# Mutating a minibinder against a barstar-domain protein

The target was a protein containing a barstar (barnase inhibitor) domain, and the sequence shown may be just one domain of it.

Target: MEYSRIKAWVDEWGGRVDYVDYVKRNGDLGVLVAFSRILWPRFVEVGNCVLWDRAYEETNFNLWCDSLSGDARKIEATLNQLRVWQIVESGDAFDDKGAMEFLAACIAKSWKSALRAEFPGRSFDVRIVASEDGPIVTFSVESQ

Starting design, a 68-residue minibinder: RRSELYFNAEQAVNQFLFVMEQSGSMTPEEQAAKEEFLRIIENGASDEAVEALIDKLRALIAERLKSQ

Here is the predicted structure of the unmutated complex.
């Protein structure tokens, strides 16, 4: 899929370049590494939950366990959420809705693969939830 | 320190919104808490005000889930 800002840049260069060249000319190595970690994150097991490691903080986790009566799937879905438009600084990103949905799909596919690789004996429901501000990616253990 | 507190506030608001998005319309108190967060992000606030908002959001979550 060709994102319009990449296409416009490619067209400015006469069409002899592509999205790989866009990354080379416009990319930031720190951003690329950080985004790769979003695609293939670390997970932790806490109680009956599997959590994205950055989503876990003990006090907050215990609060949600109490609030949801230990319902691991609801706890997981709530804590593991990534609001895709929040990956960048706040601004007018809503003009780029299609790009956000593409990123959400890529993240969801990557998370499904990463979870299967780390927890091969379990099934996970990795899904994209719509919200007023954009797509949310989350996951929970699938019911047996 | 200030960055950590705002990170925790954003996390709490995202979790609050996730619950509300699954539940139906917000009460006036819930809506006010969301608007307070938006003001804090735009204008800043003392650490104490941010901490109080986090506590309020958690209390509102608990109240909403109890009524379900």
């Amino acid at each position: 899929m060709e994102y319009s800002r990449i296409k416009a840049w490619v067209d400015e260069w006469g069409g002899r370049v592509d999205y790989v060249d866009y990354v080379k000319r416009n990319g930031d190595l720190g951003v690329l590494v950080a985004f790769s970690r979003i695609l293939w994150p670390r997970f932790v097991e806490v109680g009956n939950c599997v959590l994205w490691d950055r989503a876990y903080e003990e006090t907050n986790f215990n609060l949600w366990c109490d609030s949801l009566s230990g319902d691991a799937r609801k706890i997981e879905a709530t804590l593991n959420q990534l609001r895709v438009w929040q990956i960048v600084e706040s601004g007018d990103a809503f003009d780029d809705k299609g790009a956000m949905e593409f990123l959400a799909a890529c993240i969801a596919k990557s998370w499904k693969s990463a979870l299967r690789a780390e927890f091969p004996g379990r099934s996970f429901d990795v899904r994209i939830v719509a919200s007023e501000d954009g797509p949310i990616v989350t996951f929970s253990v699938e019911s047996q | 320190r200030r960055s950590e507190l705002y990170f925790n506030a954003e996390q709490a608001v995202n979790q609050f919104l996730f619950v509300m998005e699954q539940s139906g319309s917000m009460t006036p108190e819930e809506q006010a808490a969301k608007e307070e967060f938006l003001r804090i992000i735009e204008n800043g606030a003392s650490d104490e005000a941010v901490e109080a908002l986090i506590d309020k959001l958690r209390a509102l979550i608990a109240e909403r889930l109890k009524s379900q």

All structures and outcomes here came from computation rather than measurement.

The binder met the target with two helices. From helix 1, Phe7, Asn14, Gln15, Phe18, Val19 and Glu21 reached a surface that included the target's Arg54, Trp64, Thr78 and Arg83. From helix 3, Arg58, Ile61 and Leu65 lay along the target helix running from Asn60 to Leu68. Each trial mutated the best design so far, called the parent.

## Trial 1: N14D

Asn14, in helix 1, rested against the target's Arg83, hydrogen-bonded to Gln86, and made backbone hydrogen bonds with Gln81 and Arg83. The variant scored below the parent and was dropped. It could not be placed reliably on the target. Aspartate has asparagine's shape but is charged and lacks a side-chain hydrogen-bond donor, which may have disrupted this network.

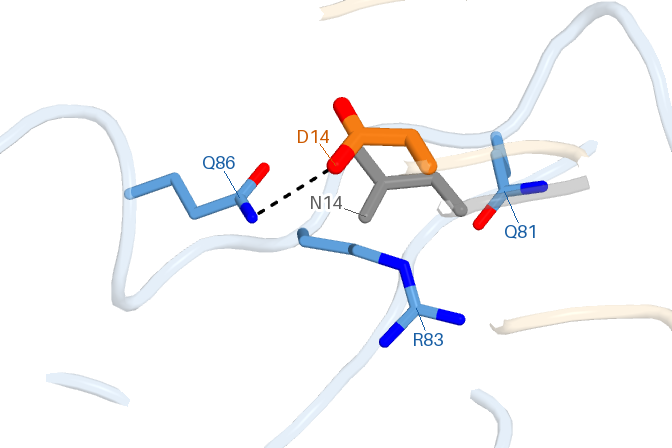
N14D beside the target's Gln81, Arg83 and Gln86, with the old side chain gray, the new one orange and target residues blue. Only one of the repeated predictions is pictured each time, with dashes for its possible hydrogen bonds; only those that persist from model to model count as bonds in the text.

## Trial 2: A62V

Ala62, in helix 3, only grazed the target's Ser67. The prediction was essentially unchanged, so the parent stayed. Valine reached the target's Leu63, but that hydrophobic contact apparently added little by itself.

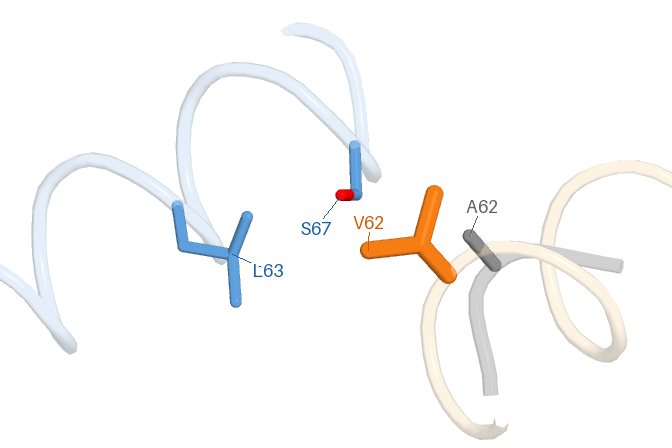
A62V with the target's Leu63 and Ser67.

## Trial 3: I61A/A62V

Ile61 lay against the target's Trp64, while Ala62 skimmed Ser67. This pair came out ahead in the prediction and became the parent. Ala61 still touched the tryptophan, and Val62 met Leu63. Since A62V alone had been neutral, I61A mattered, alone or together with the valine. A smaller side chain may have let helix 3 settle more comfortably against the large ring.

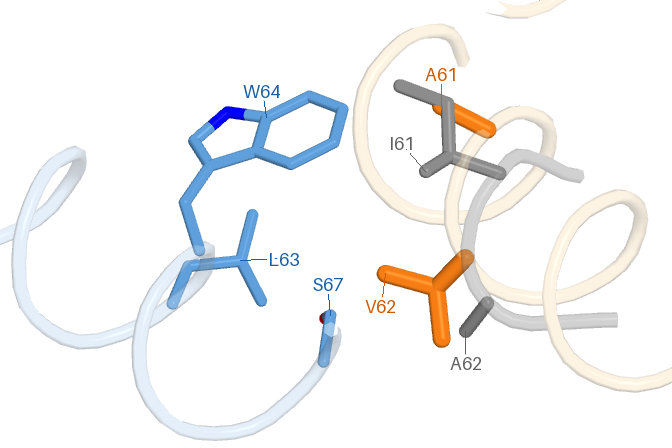
I61A/A62V with the target's Leu63, Trp64 and Ser67.

## Trial 4: N8L/K66A

Asn8, in helix 1, brushed the target's Glu57, and Lys66, in helix 3, had no lasting target contact. The variant was predicted to bind more tightly and was carried forward. Leu8 leaned on Glu57 and Ala66 stayed clear, while two contacts disappeared: Gln15 with the target's Leu79, and Arg58's hydrogen bond to Asn60. Both new residues favor helices, which might have helped, but neither was tested alone.

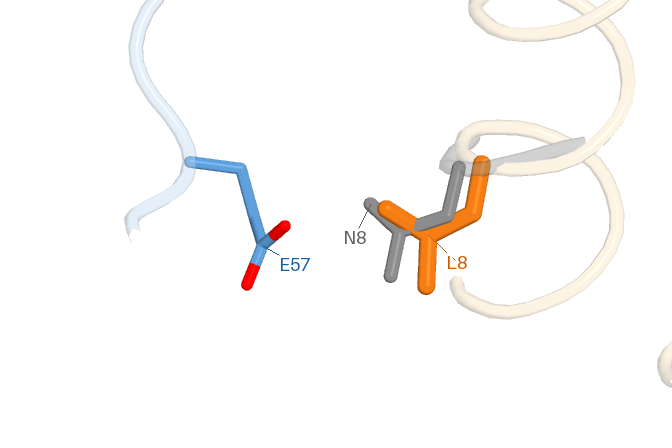
N8L next to the target's Glu57.

## Trial 5: E10T

Glu10, in helix 1, made only glancing contact with the target's Gln86. Threonine scored level with the parent and was not kept. Its contact was equally faint, suggesting that the charge at this peripheral position mattered little.

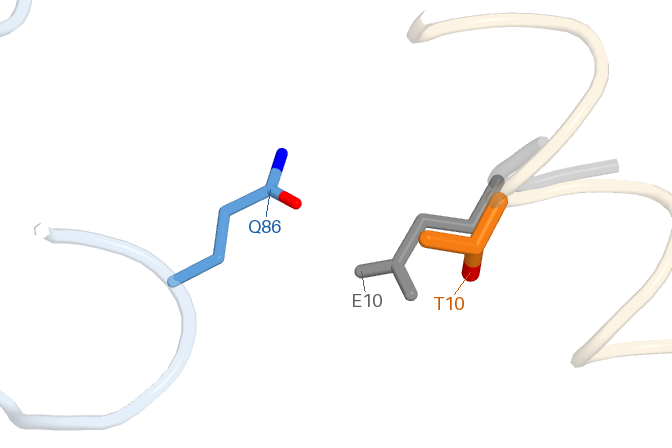
E10T near the target's Gln86.

## Trial 6: N14A/F18Y

Asn14 bonded with the target's Gln81, Arg83 and Gln86, and Phe18 covered Ala77, Thr78 and Gln81. The result was a poorer predicted binder and was discarded. Tyr18 retained the ring's contacts. Ala14 kept the backbone bonds but lost the Gln86 bond and the packing against Arg83. Those losses could explain the decline, though the tyrosine's hydroxyl may also have contributed.

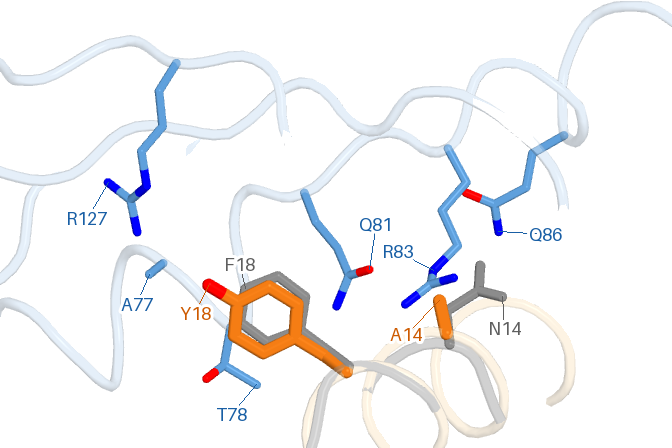
N14A/F18Y with the target's Ala77, Thr78, Gln81, Arg83, Gln86 and Arg127.

## Trial 7: L17Q/A61L

Leu17, in helix 1, just reached the target's Arg83, and Ala61 sat against Trp64. The variant scored far below the parent, which was retained. Gln17 brushed the target's Arg83 and Asp133, and Leu61 still met Trp64, so the contacts offered no clear explanation. Renewed crowding at position 61 would fit trial 3, but the two mutations were not separated.

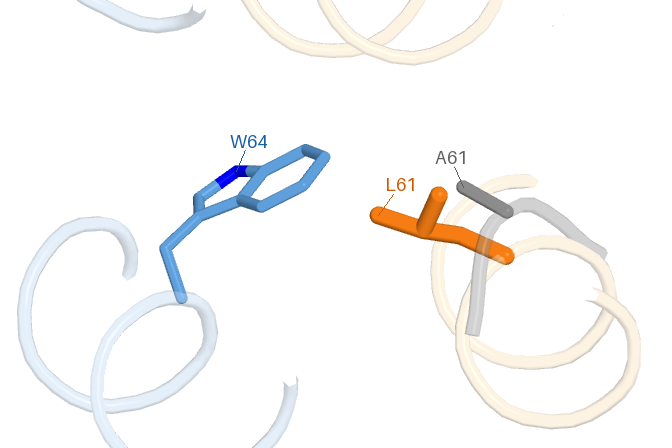
A61L against the target's Trp64.

## Trial 8: N14R

In the parent, Asn14 still linked the target's Gln81, Arg83 and Gln86. Arginine was expected to hurt binding and was not adopted. It preserved the backbone bonds and lay along Arg83 and Gln86, but lost the hydrogen bond to Gln86 and brought positive charge close to the target's Arg54. The binder's Gln11 also lost its bond to the backbone of the target's Ala55. Repulsion and missing bonds probably both counted.

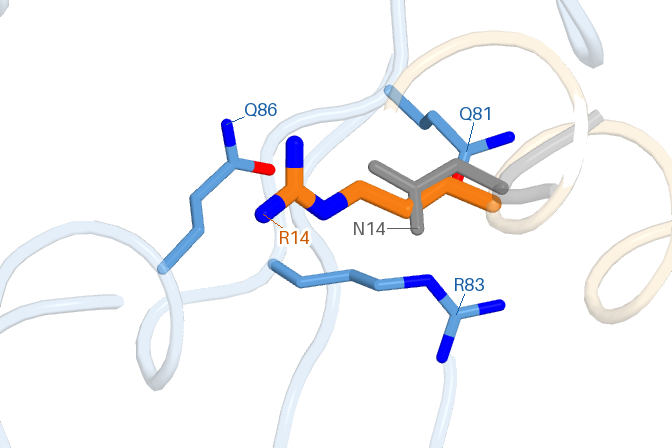
N14R among the target's Gln81, Arg83 and Gln86.

## Trial 9: F7W/Q15L

Phe7 rested on the target's Arg54, while Gln15 hydrogen-bonded to Asn60 and Trp64 and touched Thr78. The pair came out far behind in the prediction and was dropped. Trp7 stayed on Arg54. Leu15 contacted Trp64, Thr78 and Leu79, but its side chain could form neither hydrogen bond. Leaving those polar groups without their partner was a likely cost, although the larger ring at position 7 could not be ruled out.

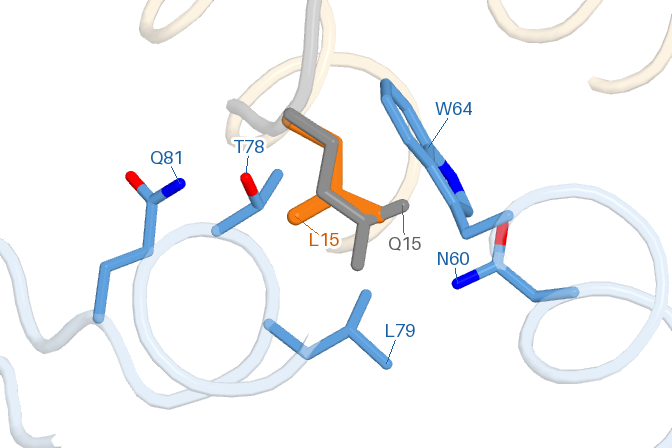
Q15L with the target's Asn60, Trp64, Thr78, Leu79 and Gln81.

## Trial 10: L65A

Leu65, in helix 3, touched the target's Trp64 and Leu68. Alanine gave a better predicted binder, which became the parent. Ala65 kept both contacts and added a backbone hydrogen bond with the target's Lys74. Elsewhere, the binder's Phe18 reached Ile136 and its Arg58 regained the Asn60 bond, while its Gln15 traded packing against Trp64 for Leu79. Removing bulk seemed to allow a closer fit.

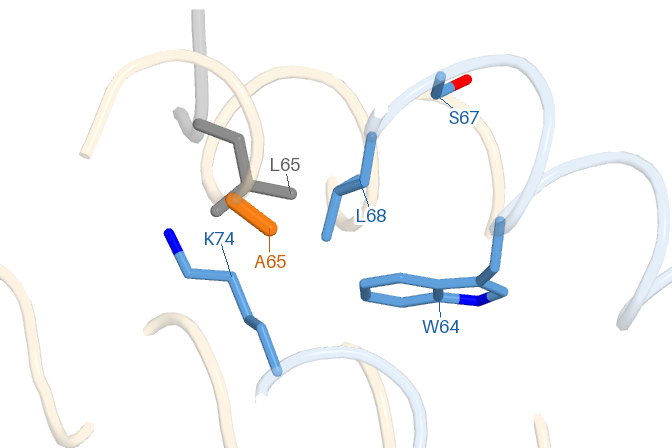
L65A with the target's Trp64, Ser67, Leu68 and Lys74.

## Trial 11: L17I/F18L

Leu17 grazed the target's Arg83, and Phe18 spanned Ala77, Thr78, Gln81 and Ile136. Predicted binding was much weaker, so the parent stood. Ile17 remained marginal, and Leu18 reached only Thr78 and Gln81. The binder also lost Asn14's bond to Gln86, Glu21's salt bridge to Arg83 and Ala65's contact with Leu68. Leucine may have been too small to replace the ring, though isoleucine's lower helix propensity could have added to the loss.

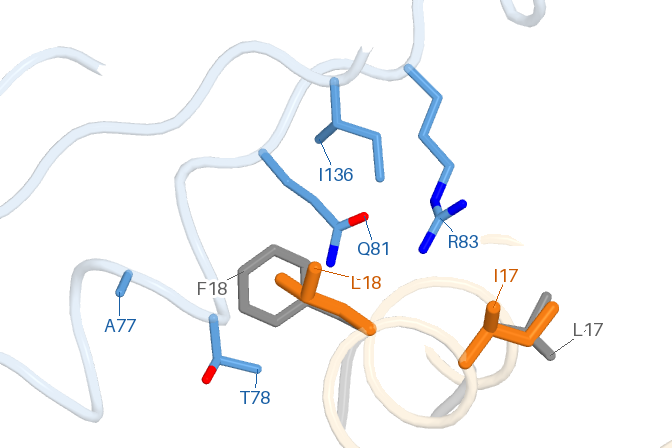
L17I/F18L with the target's Ala77, Thr78, Gln81, Arg83 and Ile136.

## Trial 12: Q11E/V19P

Gln11 hydrogen-bonded to the backbone of the target's Ala55, and Val19 leaned on Trp64. This variant scored far below the parent and was set aside. No dependable bound arrangement emerged. Either mutation could have been responsible: proline tends to break helices, and glutamate cannot donate a hydrogen bond to a backbone carbonyl.

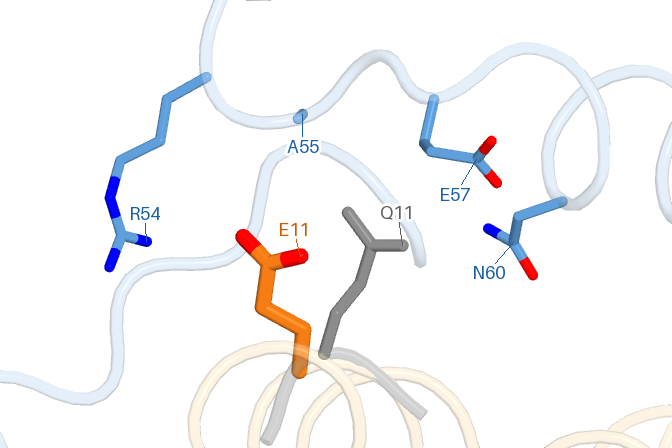
Q11E, laid onto the parent's pose, with the target's Arg54, Ala55, Glu57 and Asn60.

## Trial 13: A59L

Ala59, in helix 3, had no consistent contact with the target. Leucine made no real difference to the prediction and was not kept. It touched the target's Leu63 while the binder's Arg58 lost its own contact there, so one interaction may simply have replaced another.

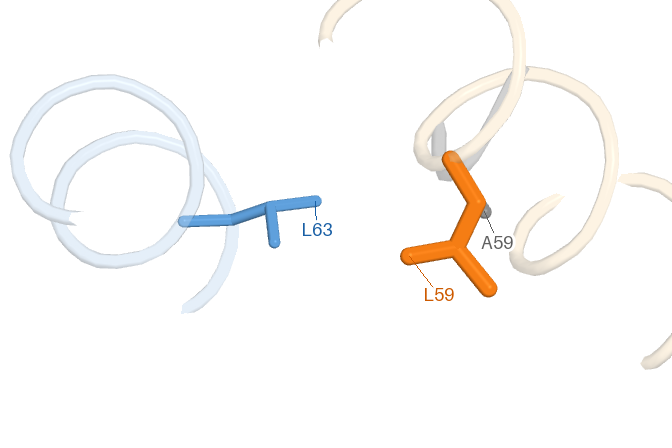
A59L beside the target's Leu63.

## Trial 14: N14L/A65T

Asn14 engaged the target's Gln81, Arg83 and Gln86, while Ala65 touched Trp64 and Leu68 and bonded with Lys74. The combination was a far poorer predicted binder and was discarded. Leu14 made backbone bonds and nestled against Arg83, Trp85 and Gln86, but lacked the hydrogen bond to Gln86. Thr65 retained only Leu68. Extra hydrophobic contact evidently did not offset the losses, which could not be pinned on one mutation.

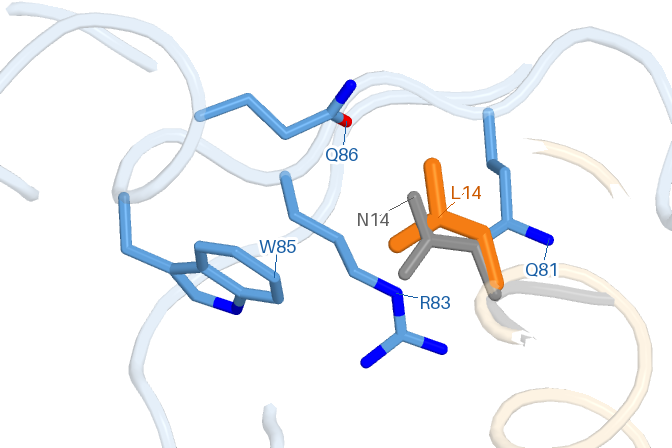
N14L with the target's Gln81, Arg83, Trp85 and Gln86.

## Trial 15: L8N/L17N

Leu8 lay against the target's Glu57, and Leu17 skimmed Arg83. The variant came out about even in the prediction, leaving the parent in place. Both asparagines touched those same partners only lightly. Unless their effects cancelled, neither leucine was essential, which cautions against crediting Leu8 for trial 4.

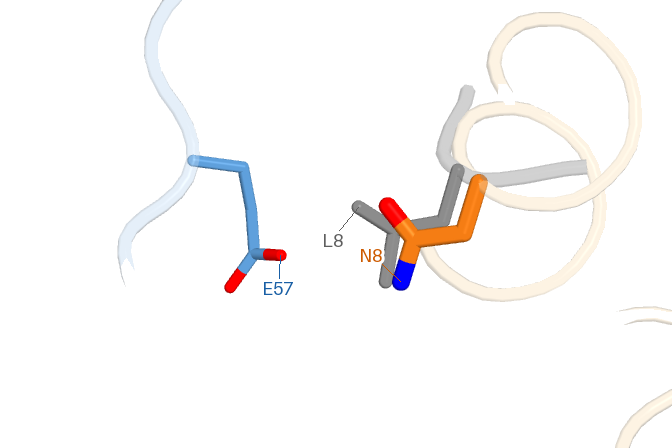
L8N next to the target's Glu57.

## Trial 16: F18V/R58H

Phe18 covered the target's Ala77, Thr78, Gln81 and Ile136. Arg58, in helix 3, formed a salt bridge with Glu57, hydrogen-bonded to Asn60 and touched Leu63. The pair scored far below the parent and was dropped. Its position on the target was uncertain. Valine lacks the ring's breadth, and histidine is shorter than arginine and mostly uncharged, so two anchors may have weakened at once.

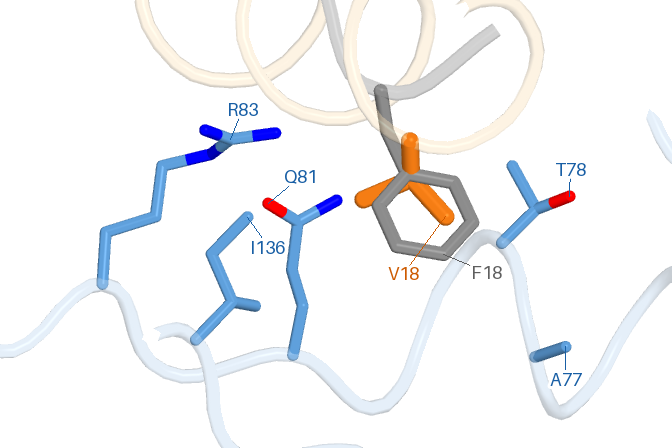
F18V with the target's Ala77, Thr78, Gln81, Arg83 and Ile136.

## The final design and what the target wants

The best design came from trial 10 and carried N8L/I61A/A62V/L65A/K66A. It scored far above the start, with a confidently modelled interface.

Final design: RRSELYFLAEQAVNQFLFVMEQSGSMTPEEQAAKEEFLRIIENGASDEAVEALIDKLRALAVERAASQ

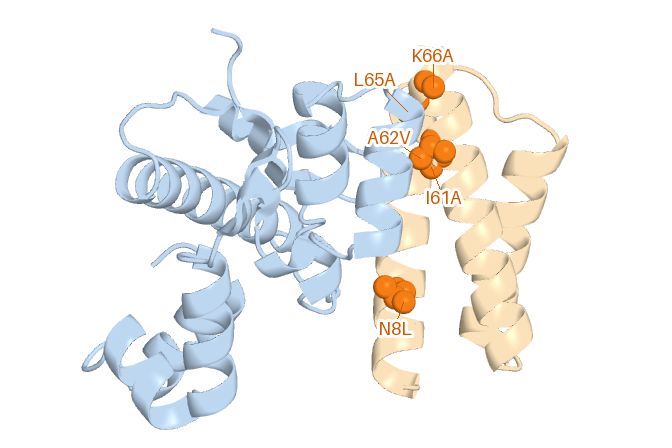
The final complex, with the target pale blue, the binder pale orange and side chains that differ from the start as orange spheres.

On binder helix 1, the predictions favored neutral amides: Asn14 for the target's Gln81 and Gln86, Gln15 for Asn60 and Trp64, and Gln11 for the Ala55 backbone. They also favored Phe18 over the patch around the target's Thr78. Evidence was firmest for Asn14, since the others were changed only in pairs. Phe7, Val19 and Glu21 added contacts with the target's Arg54, Trp64 and Arg83, respectively.

On helix 3, the predictions favored small side chains at positions 61 and 65, facing the target's Trp64, with Val62 alongside and Arg58 reaching the target's Glu57 and Asn60. Binder positions 8, 10, 17 and 59 appeared more tolerant. The modelled results argued against charge at position 14 and, less directly, against replacing the interface amides with hydrophobic residues, shrinking Phe18, putting proline in helix 1 or adding bulk at positions 61 and 65.